The antibody Fv described here covered a largely helical face of a Holliday junction resolvase. Arginine and lysine side chains lined much of this surface, with a small nonpolar patch nearby and a few acidic residues toward one edge. All structures and binding effects below came from modelling, and none was measured in an experiment.

Target sequence: MPIKVSSAKSKGRRLQQAARDAILAAFPDLEEGDVRSCAMGSQGEDLQLSPAAARAFPFSVECKAKAKGFTVLYDALGQAAGQNDRTPLAVVKQDRRKPLVVIDLDDFLKLVRR

Starting Fv: VH: EVQLVQSGGGLVKPGGSLRLSCAASGIFISEKDFSWVRQAPGKGLEWVSVINADGDDTYADSVKGRFTISRDNSKNTLYLQMNSLRAEDTAVYYCARLFYTFYGDGHIGYWGQGTLVTVSS VL: DIQMTQSPSSLSASVGDRVTITCRASQSINKYANWYQQKPGKAPKLLIYANDELRSGVPSRFSGSGSETEFTLTISSLHPDDFATYYCQQDDDDFRWTFGQGTKVEIK

Predicted structure:
Amino acid sequence: MPIKVSSAKSKGRRLQQAARDAILAAFPDLEEGDVRSCAMGSQGEDLQLSPAAARAFPFSVECKAKAKGFTVLYDALGQAAGQNDRTPLAVVKQDRRKPLVVIDLDDFLKLVRR
Amino acid sequence: EVQLVQSGGGLVKPGGSLRLSCAASGIFISEKDFSWVRQAPGKGLEWVSVINADGDDTYADSVKGRFTISRDNSKNTLYLQMNSLRAEDTAVYYCARLFYTFYGDGHIGYWGQGTLVTVSS
Amino acid sequence: DIQMTQSPSSLSASVGDRVTITCRASQSINKYANWYQQKPGKAPKLLIYANDELRSGVPSRFSGSGSETEFTLTISSLHPDDFATYYCQQDDDDFRWTFGQGTKVEIK
């Protein structure tokens, strides 16, 4: 009997659920209905925020998970983590694009939950 | 405040059918992944089935083709339909709400109270 | 499928003892172990996830460690409340789960 192999859809769904649970944990005044998950399909948003959730966590969230393809980002964070005990943060850029900030999600949530 | 309340167990003869229910409160089952896990008397835990939020289902080889996991989002209730029951299906059945780490590994954060299914002549 | 083998299958220890339970995976698939405690007549409950992350409300005498194929649950100082059966578990990426066979901890 073949074993069902994990798909990109499954990996993305698991990350979306983990991110949603982490947001709800970081903002304990929010309830289950304040942060909703969209099913794969017609809606583009990964997480739908109520007005209360959007005031507390004013971000539009997209979750992407890949087995490979983000190595440069994790390498940069690893180098930052090796420098000292402060929160690792990487600044990355492609030519002709604005720089991006890369930080662990848990660390980001600690910064914004005040 | 999250609760998984199970029902639907009992005694059934071999070859019979039974449907287990797991009513959730404090969470939306349409947005979560759920599992059934069973435990034969005096034995360890055995995974039975998983349904993900997209509706994909997976089964242990021992139950594939006989058991069907499903949910009714309007009733916020998870089901396990068990057909062609055998004596070796005798167990306490638990429904379980799955959580995932940022590493992608799943674990069970909430368990139902358990429902006994006994398959006996 | 991954097989999880626990050792020992049972043990007896005194209150205050350090208890160690080992779980081995049949292959390394870059997965972490979870640990559950089950008392007679009750549903299991999560103690540790991701090898070493304590579930909220779990006493700090419980700890986990390990990597690749070998994982360990440690109770640093056994309490009467720790009399139970302990299970390790890994998640397969395909939603197929494997539990260890369990370790029964009995207090002398």

Binder residues carry the prefix H: (heavy chain) or L: (light chain), and target residues have none. Numbering is sequential along each chain rather than by an antibody scheme. Each candidate was made from, and compared with, the parent sequence, meaning the best design up to that point.

Candidate 1, L:Asp93→Glu in CDR-L3, left predicted binding essentially unchanged. The longer acid kept the salt bridge to Lys11 and gave up a contact with Ser6, suggesting that either length could supply the charge. The change was not kept.

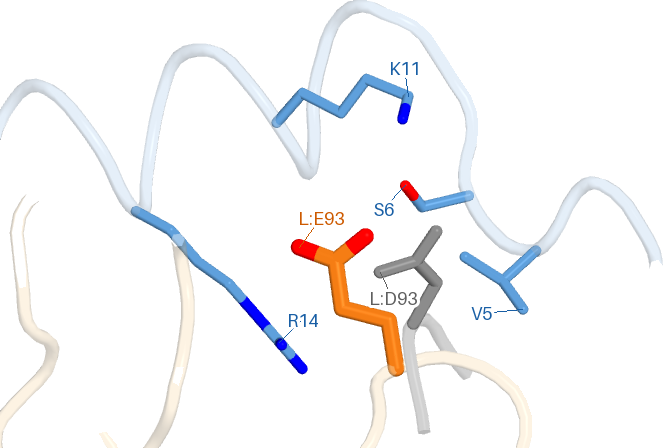
L:Asp93→Glu near Ser6 and Lys11, with the old side chain gray, the new one orange and target residues blue. The close-ups each come from a single predicted structure, whose polar contacts are dashed; the text counts only contacts that most of the models share.

Candidate 2, H:Phe102→Leu in CDR-H3, was predicted to bind better. The phenylalanine had lain against Ala18, Ala22, Leu105 and Asp106, whereas leucine settled on Ala18 and Leu105. A smaller aliphatic group may have fitted this nonpolar patch more comfortably, without crowding the charged Asp106. This became the parent sequence.

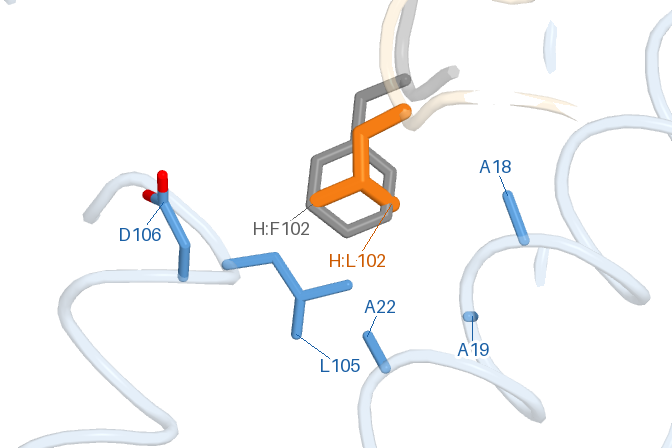
H:Phe102→Leu beside Ala18, Ala22, Leu105 and Asp106.

Candidate 3, H:Tyr100→Gln in CDR-H3, scored far below the parent. The tyrosine had rested against Arg14 and Gln17, and with glutamine the Fv could not be placed reliably on the target. A broad ring probably supported those long side chains in a way a flexible amide could not.

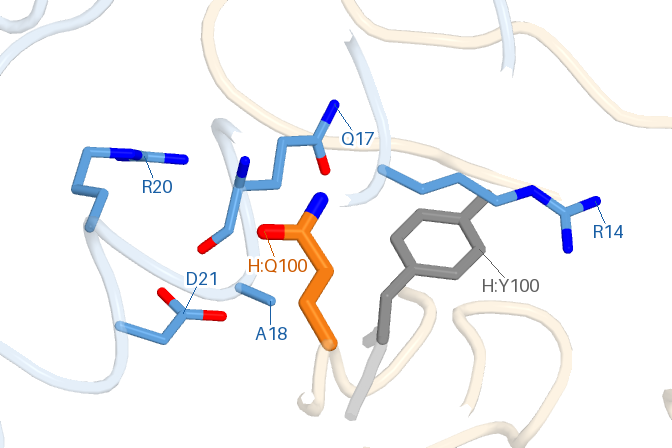
H:Tyr100→Gln overlaid on the parent's pose, near Arg14 and Gln17.

Candidate 4 combined H:Gly26→Pro and H:Asp33→Asn in CDR-H1, and predicted binding was sharply reduced. The glycine had only grazed Glu32, and proline made no lasting contact. Asparagine retained the aspartate's hydrogen bond to Gln17. The contacts explained little, and backbone strain from proline could not be separated from the loss of negative charge.

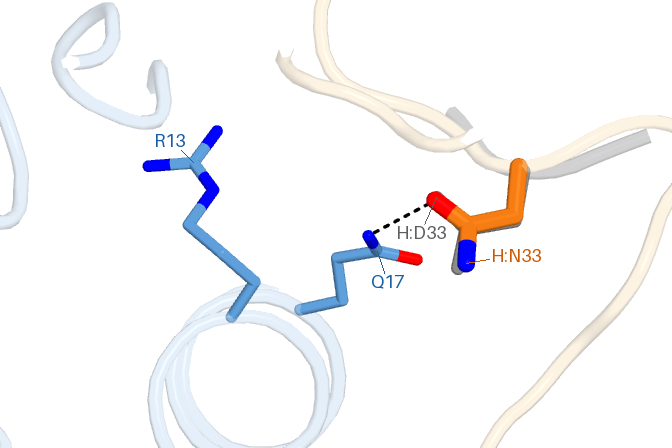
H:Asp33→Asn with Arg13 and Gln17.

With H:Phe99→Gly and H:Leu102→Val in CDR-H3, candidate 5 underperformed in silico. A faint contact between H:Phe99 and Asp21 vanished, and the shorter valine only brushed Leu15, Ala18 and Leu105. The Fv shifted, gaining hydrogen bonds to Arg36 and Ser37 but losing the salt bridge from H:Lys32 to Glu32. Either a looser loop or poorer filling of the patch could have been responsible.

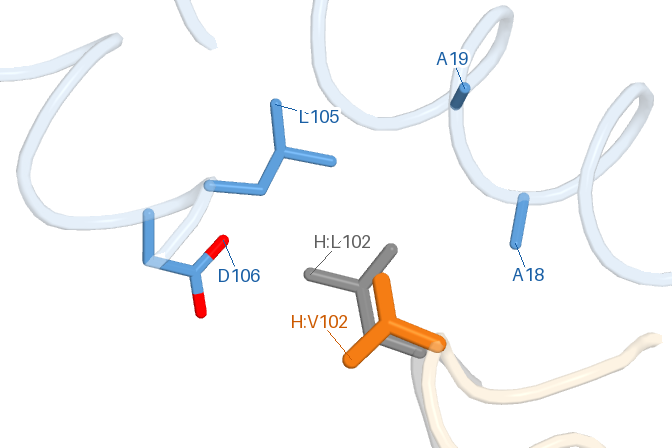
H:Leu102→Val facing Ala18 and Leu105.

Candidate 6, H:Lys32→Tyr in CDR-H1, was predicted to bind worse. Lysine had paired with Glu32 while sitting close to the like-charged Arg20. Tyrosine leaned on Gln17 and Arg20 and hydrogen-bonded to the latter, but the pose moved and the salt bridge from L:Asp91 to Arg14 also broke. The lost ion pairs apparently outweighed the relief from repulsion.

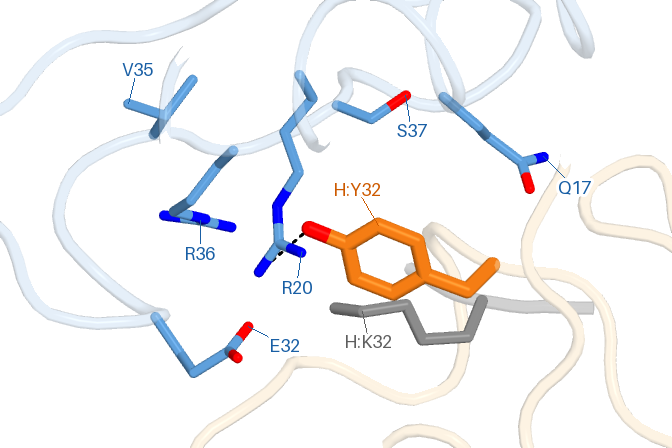
H:Lys32→Tyr among Gln17, Arg20 and Glu32.

Candidate 7 carried H:Asp33→Tyr and, in CDR-H2, H:Ala53→Gln, and it fell far below the parent in silico. The aspartate had bonded to Gln17 and the alanine had touched Arg13, but no dependable binding arrangement emerged for the variant. Enlarging both may have overcrowded this part of the helix.

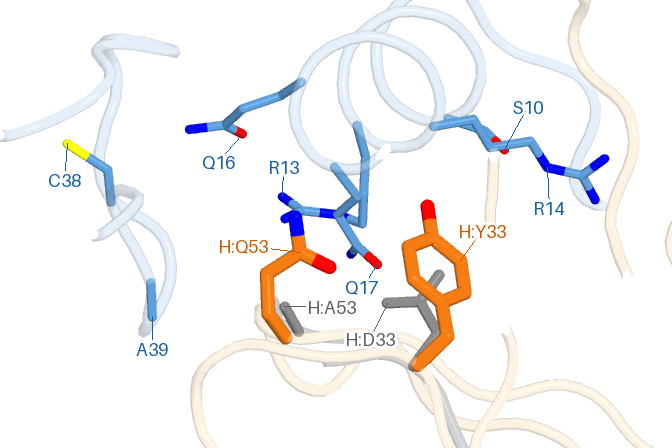
H:Asp33→Tyr and H:Ala53→Gln overlaid on the parent's pose, near Arg13 and Gln17.

In candidate 8, H:Tyr100→His greatly reduced predicted binding. The model could no longer settle on a position for the Fv. Histidine is aromatic, but its smaller, more polar ring seemed unable to replace tyrosine against Arg14 and Gln17.

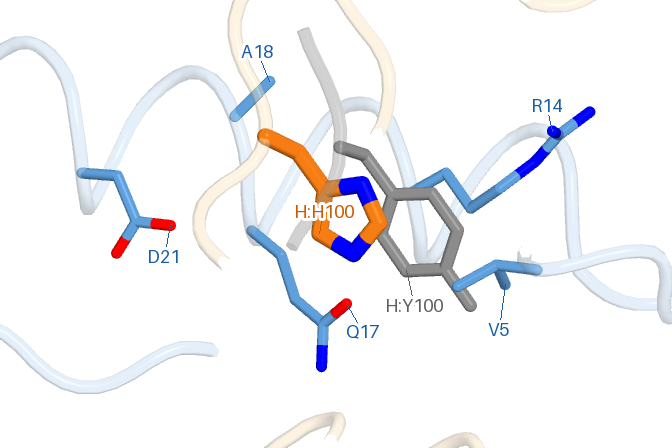
H:Tyr100→His with Arg14, Gln17 and Ala18.

Candidate 9, H:Asp33→Phe, scored below the parent. The ring lay against Arg13 and Arg14, and the residue hydrogen-bonded to Gln17 through its backbone. Meanwhile H:Tyr100 lost touch with Gln17, and L:Asp91 lost its salt bridge to Arg14. The added bulk seemed to disturb neighboring contacts, and it also removed an acid from basic surroundings.

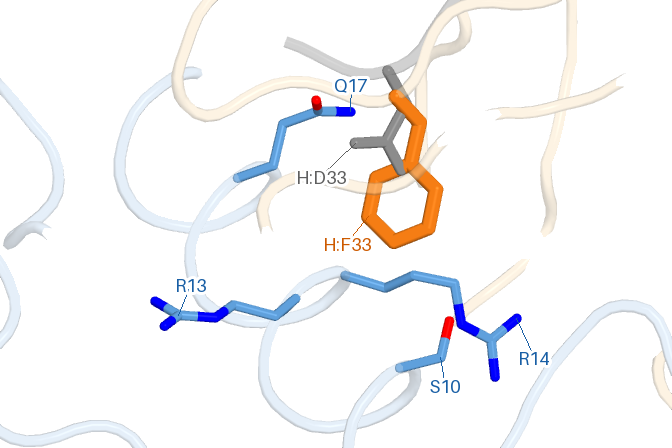
H:Asp33→Phe beside Arg13, Arg14 and Gln17.

Candidate 10 joined H:Tyr100→Arg to H:Gly104→Pro in CDR-H3 and was predicted to bind much worse. Its placement was too uncertain to assign contacts. Arginine would bring positive charge toward Arg14, and proline could distort the backbone through which the glycine had hydrogen-bonded to that same residue. Their separate effects were unknown.

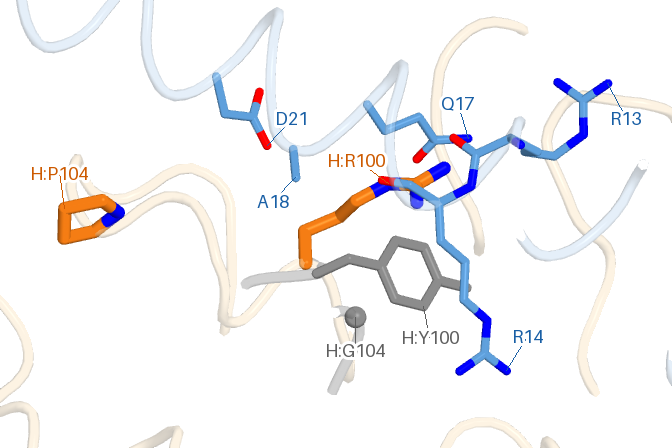
H:Tyr100→Arg and H:Gly104→Pro overlaid on the parent's pose, near Arg14 and Gln17.

Candidate 11, H:Tyr100→Pro, underperformed by a wide margin in silico, again without a trustworthy model of the complex. Proline constrains the backbone and offers no broad face to Arg14 and Gln17. Like the other replacements here, it pointed to a need for tyrosine's large, flat side chain.

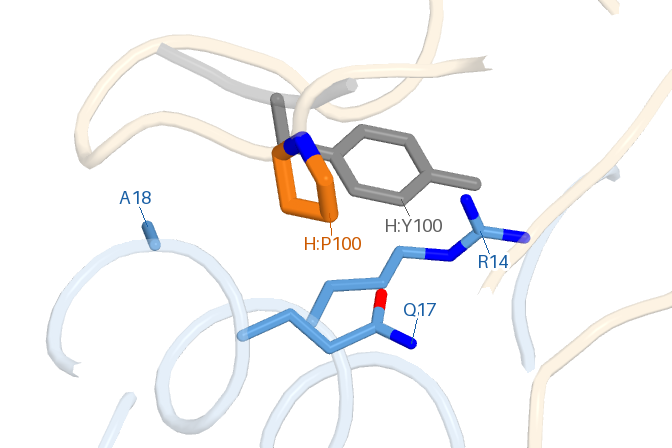
H:Tyr100→Pro with Arg14, Gln17 and Ala18.

For candidate 12, H:Phe28→Leu with H:Asp33→Tyr in CDR-H1, predicted binding dropped steeply. H:Phe28 had covered Glu32, Gly33 and Arg36, and H:Asp33 had bonded to Gln17, but the variant found no convincing fit. Sharing H:Tyr33 with candidate 7 cast suspicion on that residue, although it was never tested alone.

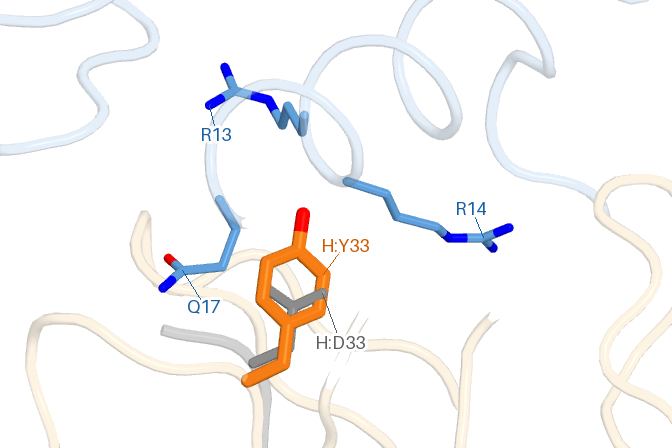
H:Asp33→Tyr near Arg13, Arg14 and Gln17.

Candidate 13, with H:Glu31→Asp in CDR-H1 and L:Phe95→Tyr in CDR-L3, outperformed the parent in silico. The glutamate had formed a salt bridge with Arg36. The shorter aspartate paired with both Arg20 and Arg36 and added backbone-mediated hydrogen bonds to Arg20 and Ser37. L:Tyr95 lay against Arg14 much as phenylalanine had. Elsewhere, H:Ser30 gained a hydrogen bond to Arg36, and L:Asp93 one to Ser10. The richer polar network around H:Asp31 was a plausible cause, but neither change was isolated. Both were carried into the new parent sequence.

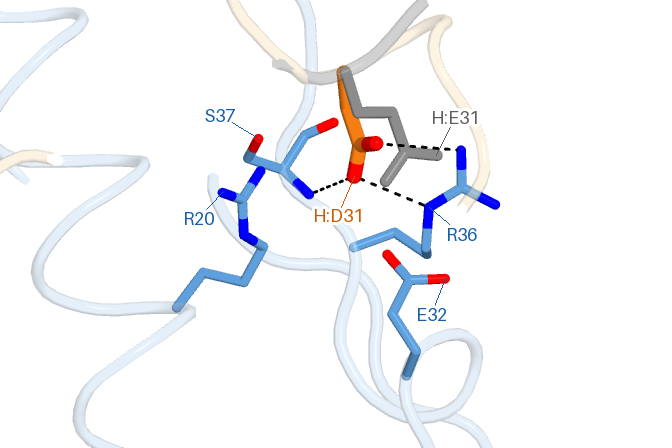
H:Glu31→Asp among Arg20, Glu32, Arg36 and Ser37.

Candidate 14 applied H:Lys32→Tyr and L:Asp93→Glu to this parent, and predicted binding was reduced. Tyrosine stayed against Arg20 but replaced the salt bridge to Glu32 with a hydrogen bond. L:Glu93 still paired with Lys11, yet lost the aspartate's salt bridge to Arg14 and backbone bond to Ser10. Both sites thus gave up an ion pair, and either could have contributed.

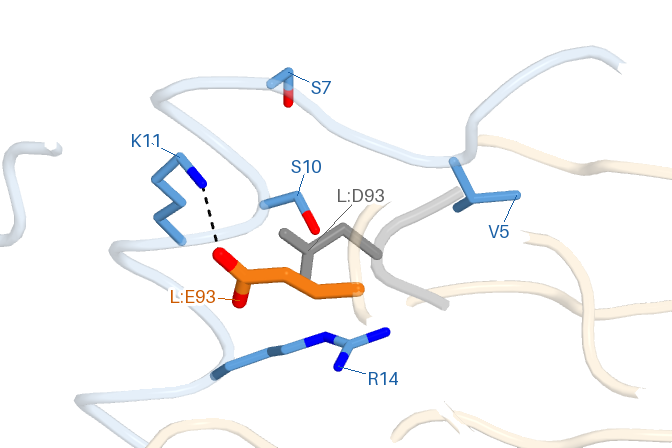
L:Asp93→Glu near Ser10, Lys11 and Arg14.

Candidate 15, H:Lys32→Tyr alone, scored below the parent. Tyrosine again offered Glu32 only a hydrogen bond, while H:Phe28 lost contacts with Glu32 and Gly33, and H:Asp31 lost a backbone bond to Ser37. This change was therefore unfavorable in both parents, suggesting that the lysine's ion pair helped seat CDR-H1.

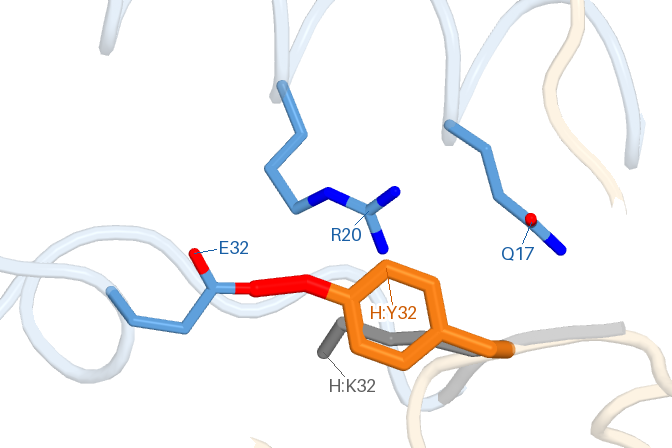
H:Lys32→Tyr with Gln17, Arg20 and Glu32.

Candidate 16, H:Ala53→Gln with H:Gly104→Leu, scored about level with the parent. Where alanine had skimmed Arg13 and Gln17, glutamine hydrogen-bonded to Gln17 and Ser37. Leucine kept the backbone bond to Arg14 and added side-chain contact with Lys11, Arg14 and Leu15. These gains may have been offset as H:Leu102 left Leu105, H:Asn52 left Arg13 and L:Asp93 lost its salt bridge to Arg14. The parent was retained.

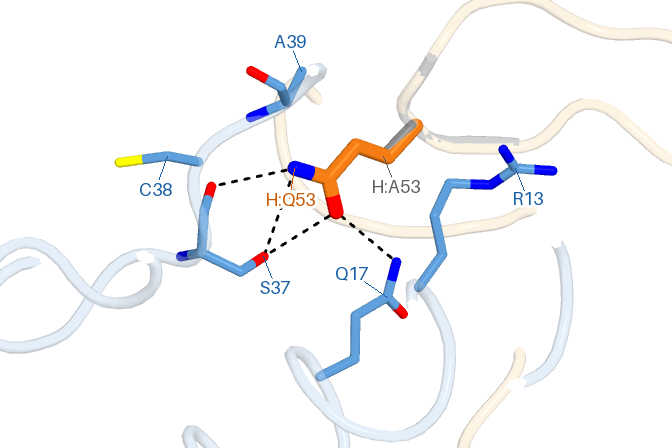
H:Ala53→Gln beside Arg13, Gln17 and Ser37.

Candidate 17 paired H:Asn52→Asp in CDR-H2 with H:Gly104→Leu, and predicted binding was about the same. Aspartate added a salt bridge to the asparagine's existing contact with Arg13. Leucine again reached Lys11, Arg14 and Leu15, but H:Leu102 once more lost Leu105, and L:Asp93 lost its bond to Ser10. The new contacts appeared to come at the expense of old ones, and neither change was kept.

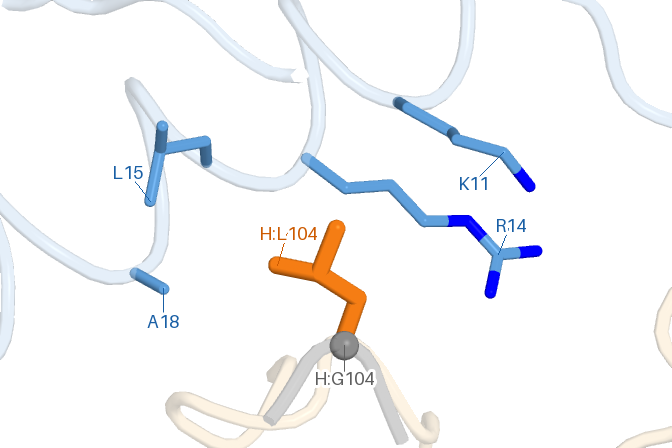
H:Gly104→Leu among Lys11, Arg14, Leu15 and Ala18.

The best design overall was candidate 13, which differed from the start by H:Phe102→Leu, H:Glu31→Asp and L:Phe95→Tyr. It was predicted to bind far better than the starting Fv, and its interface was modelled with confidence.

Final Fv: VH: EVQLVQSGGGLVKPGGSLRLSCAASGIFISDKDFSWVRQAPGKGLEWVSVINADGDDTYADSVKGRFTISRDNSKNTLYLQMNSLRAEDTAVYYCARLFYTLYGDGHIGYWGQGTLVTVSS VL: DIQMTQSPSSLSASVGDRVTITCRASQSINKYANWYQQKPGKAPKLLIYANDELRSGVPSRFSGSGSETEFTLTISSLHPDDFATYYCQQDDDDYRWTFGQGTKVEIK

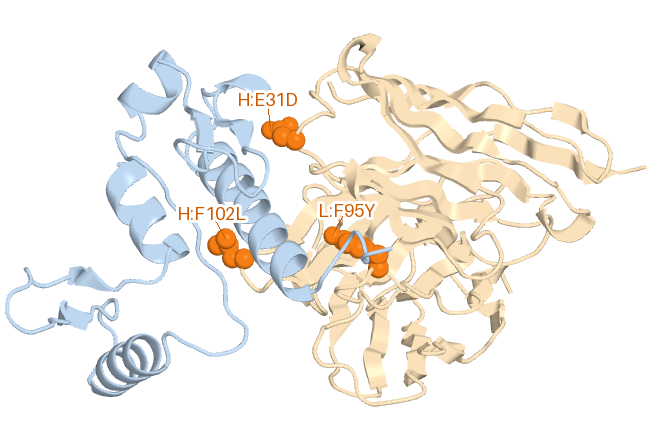
The final complex, with the target pale blue, the binder pale orange and side chains that differ from the start as orange spheres.

Taken together, the predictions favored a binder that met this target's basic residues with acids: H:Asp31 at Arg20 and Arg36, H:Asp54 and H:Asp56 at Arg13, L:Asp91 at Arg14, and L:Asp93 at Lys11 and Arg14. The acidic edge was answered with positive charge, from H:Lys32 at Glu32 and H:Arg97 at Asp21. Of these, H:Asp54, H:Asp56, L:Asp91 and H:Arg97 were never varied, so their roles rested on modelled contacts alone.

The models also favored H:Tyr100 against Arg14 and Gln17, the small, acidic H:Asp33 bonded to Gln17, and a medium-sized aliphatic residue, H:Leu102, on Ala18, Ala22 and Leu105. The rings of H:Phe28 and L:Tyr95 covered Arg36 and Arg14 respectively. Extra bulk at H:53 and H:104 was tolerated in some combinations but brought no net predicted gain. The predictions argued against replacing H:Tyr100, placing an aromatic ring at H:32 or H:33, and, less certainly at H:26 and H:104, introducing proline into the heavy-chain loops.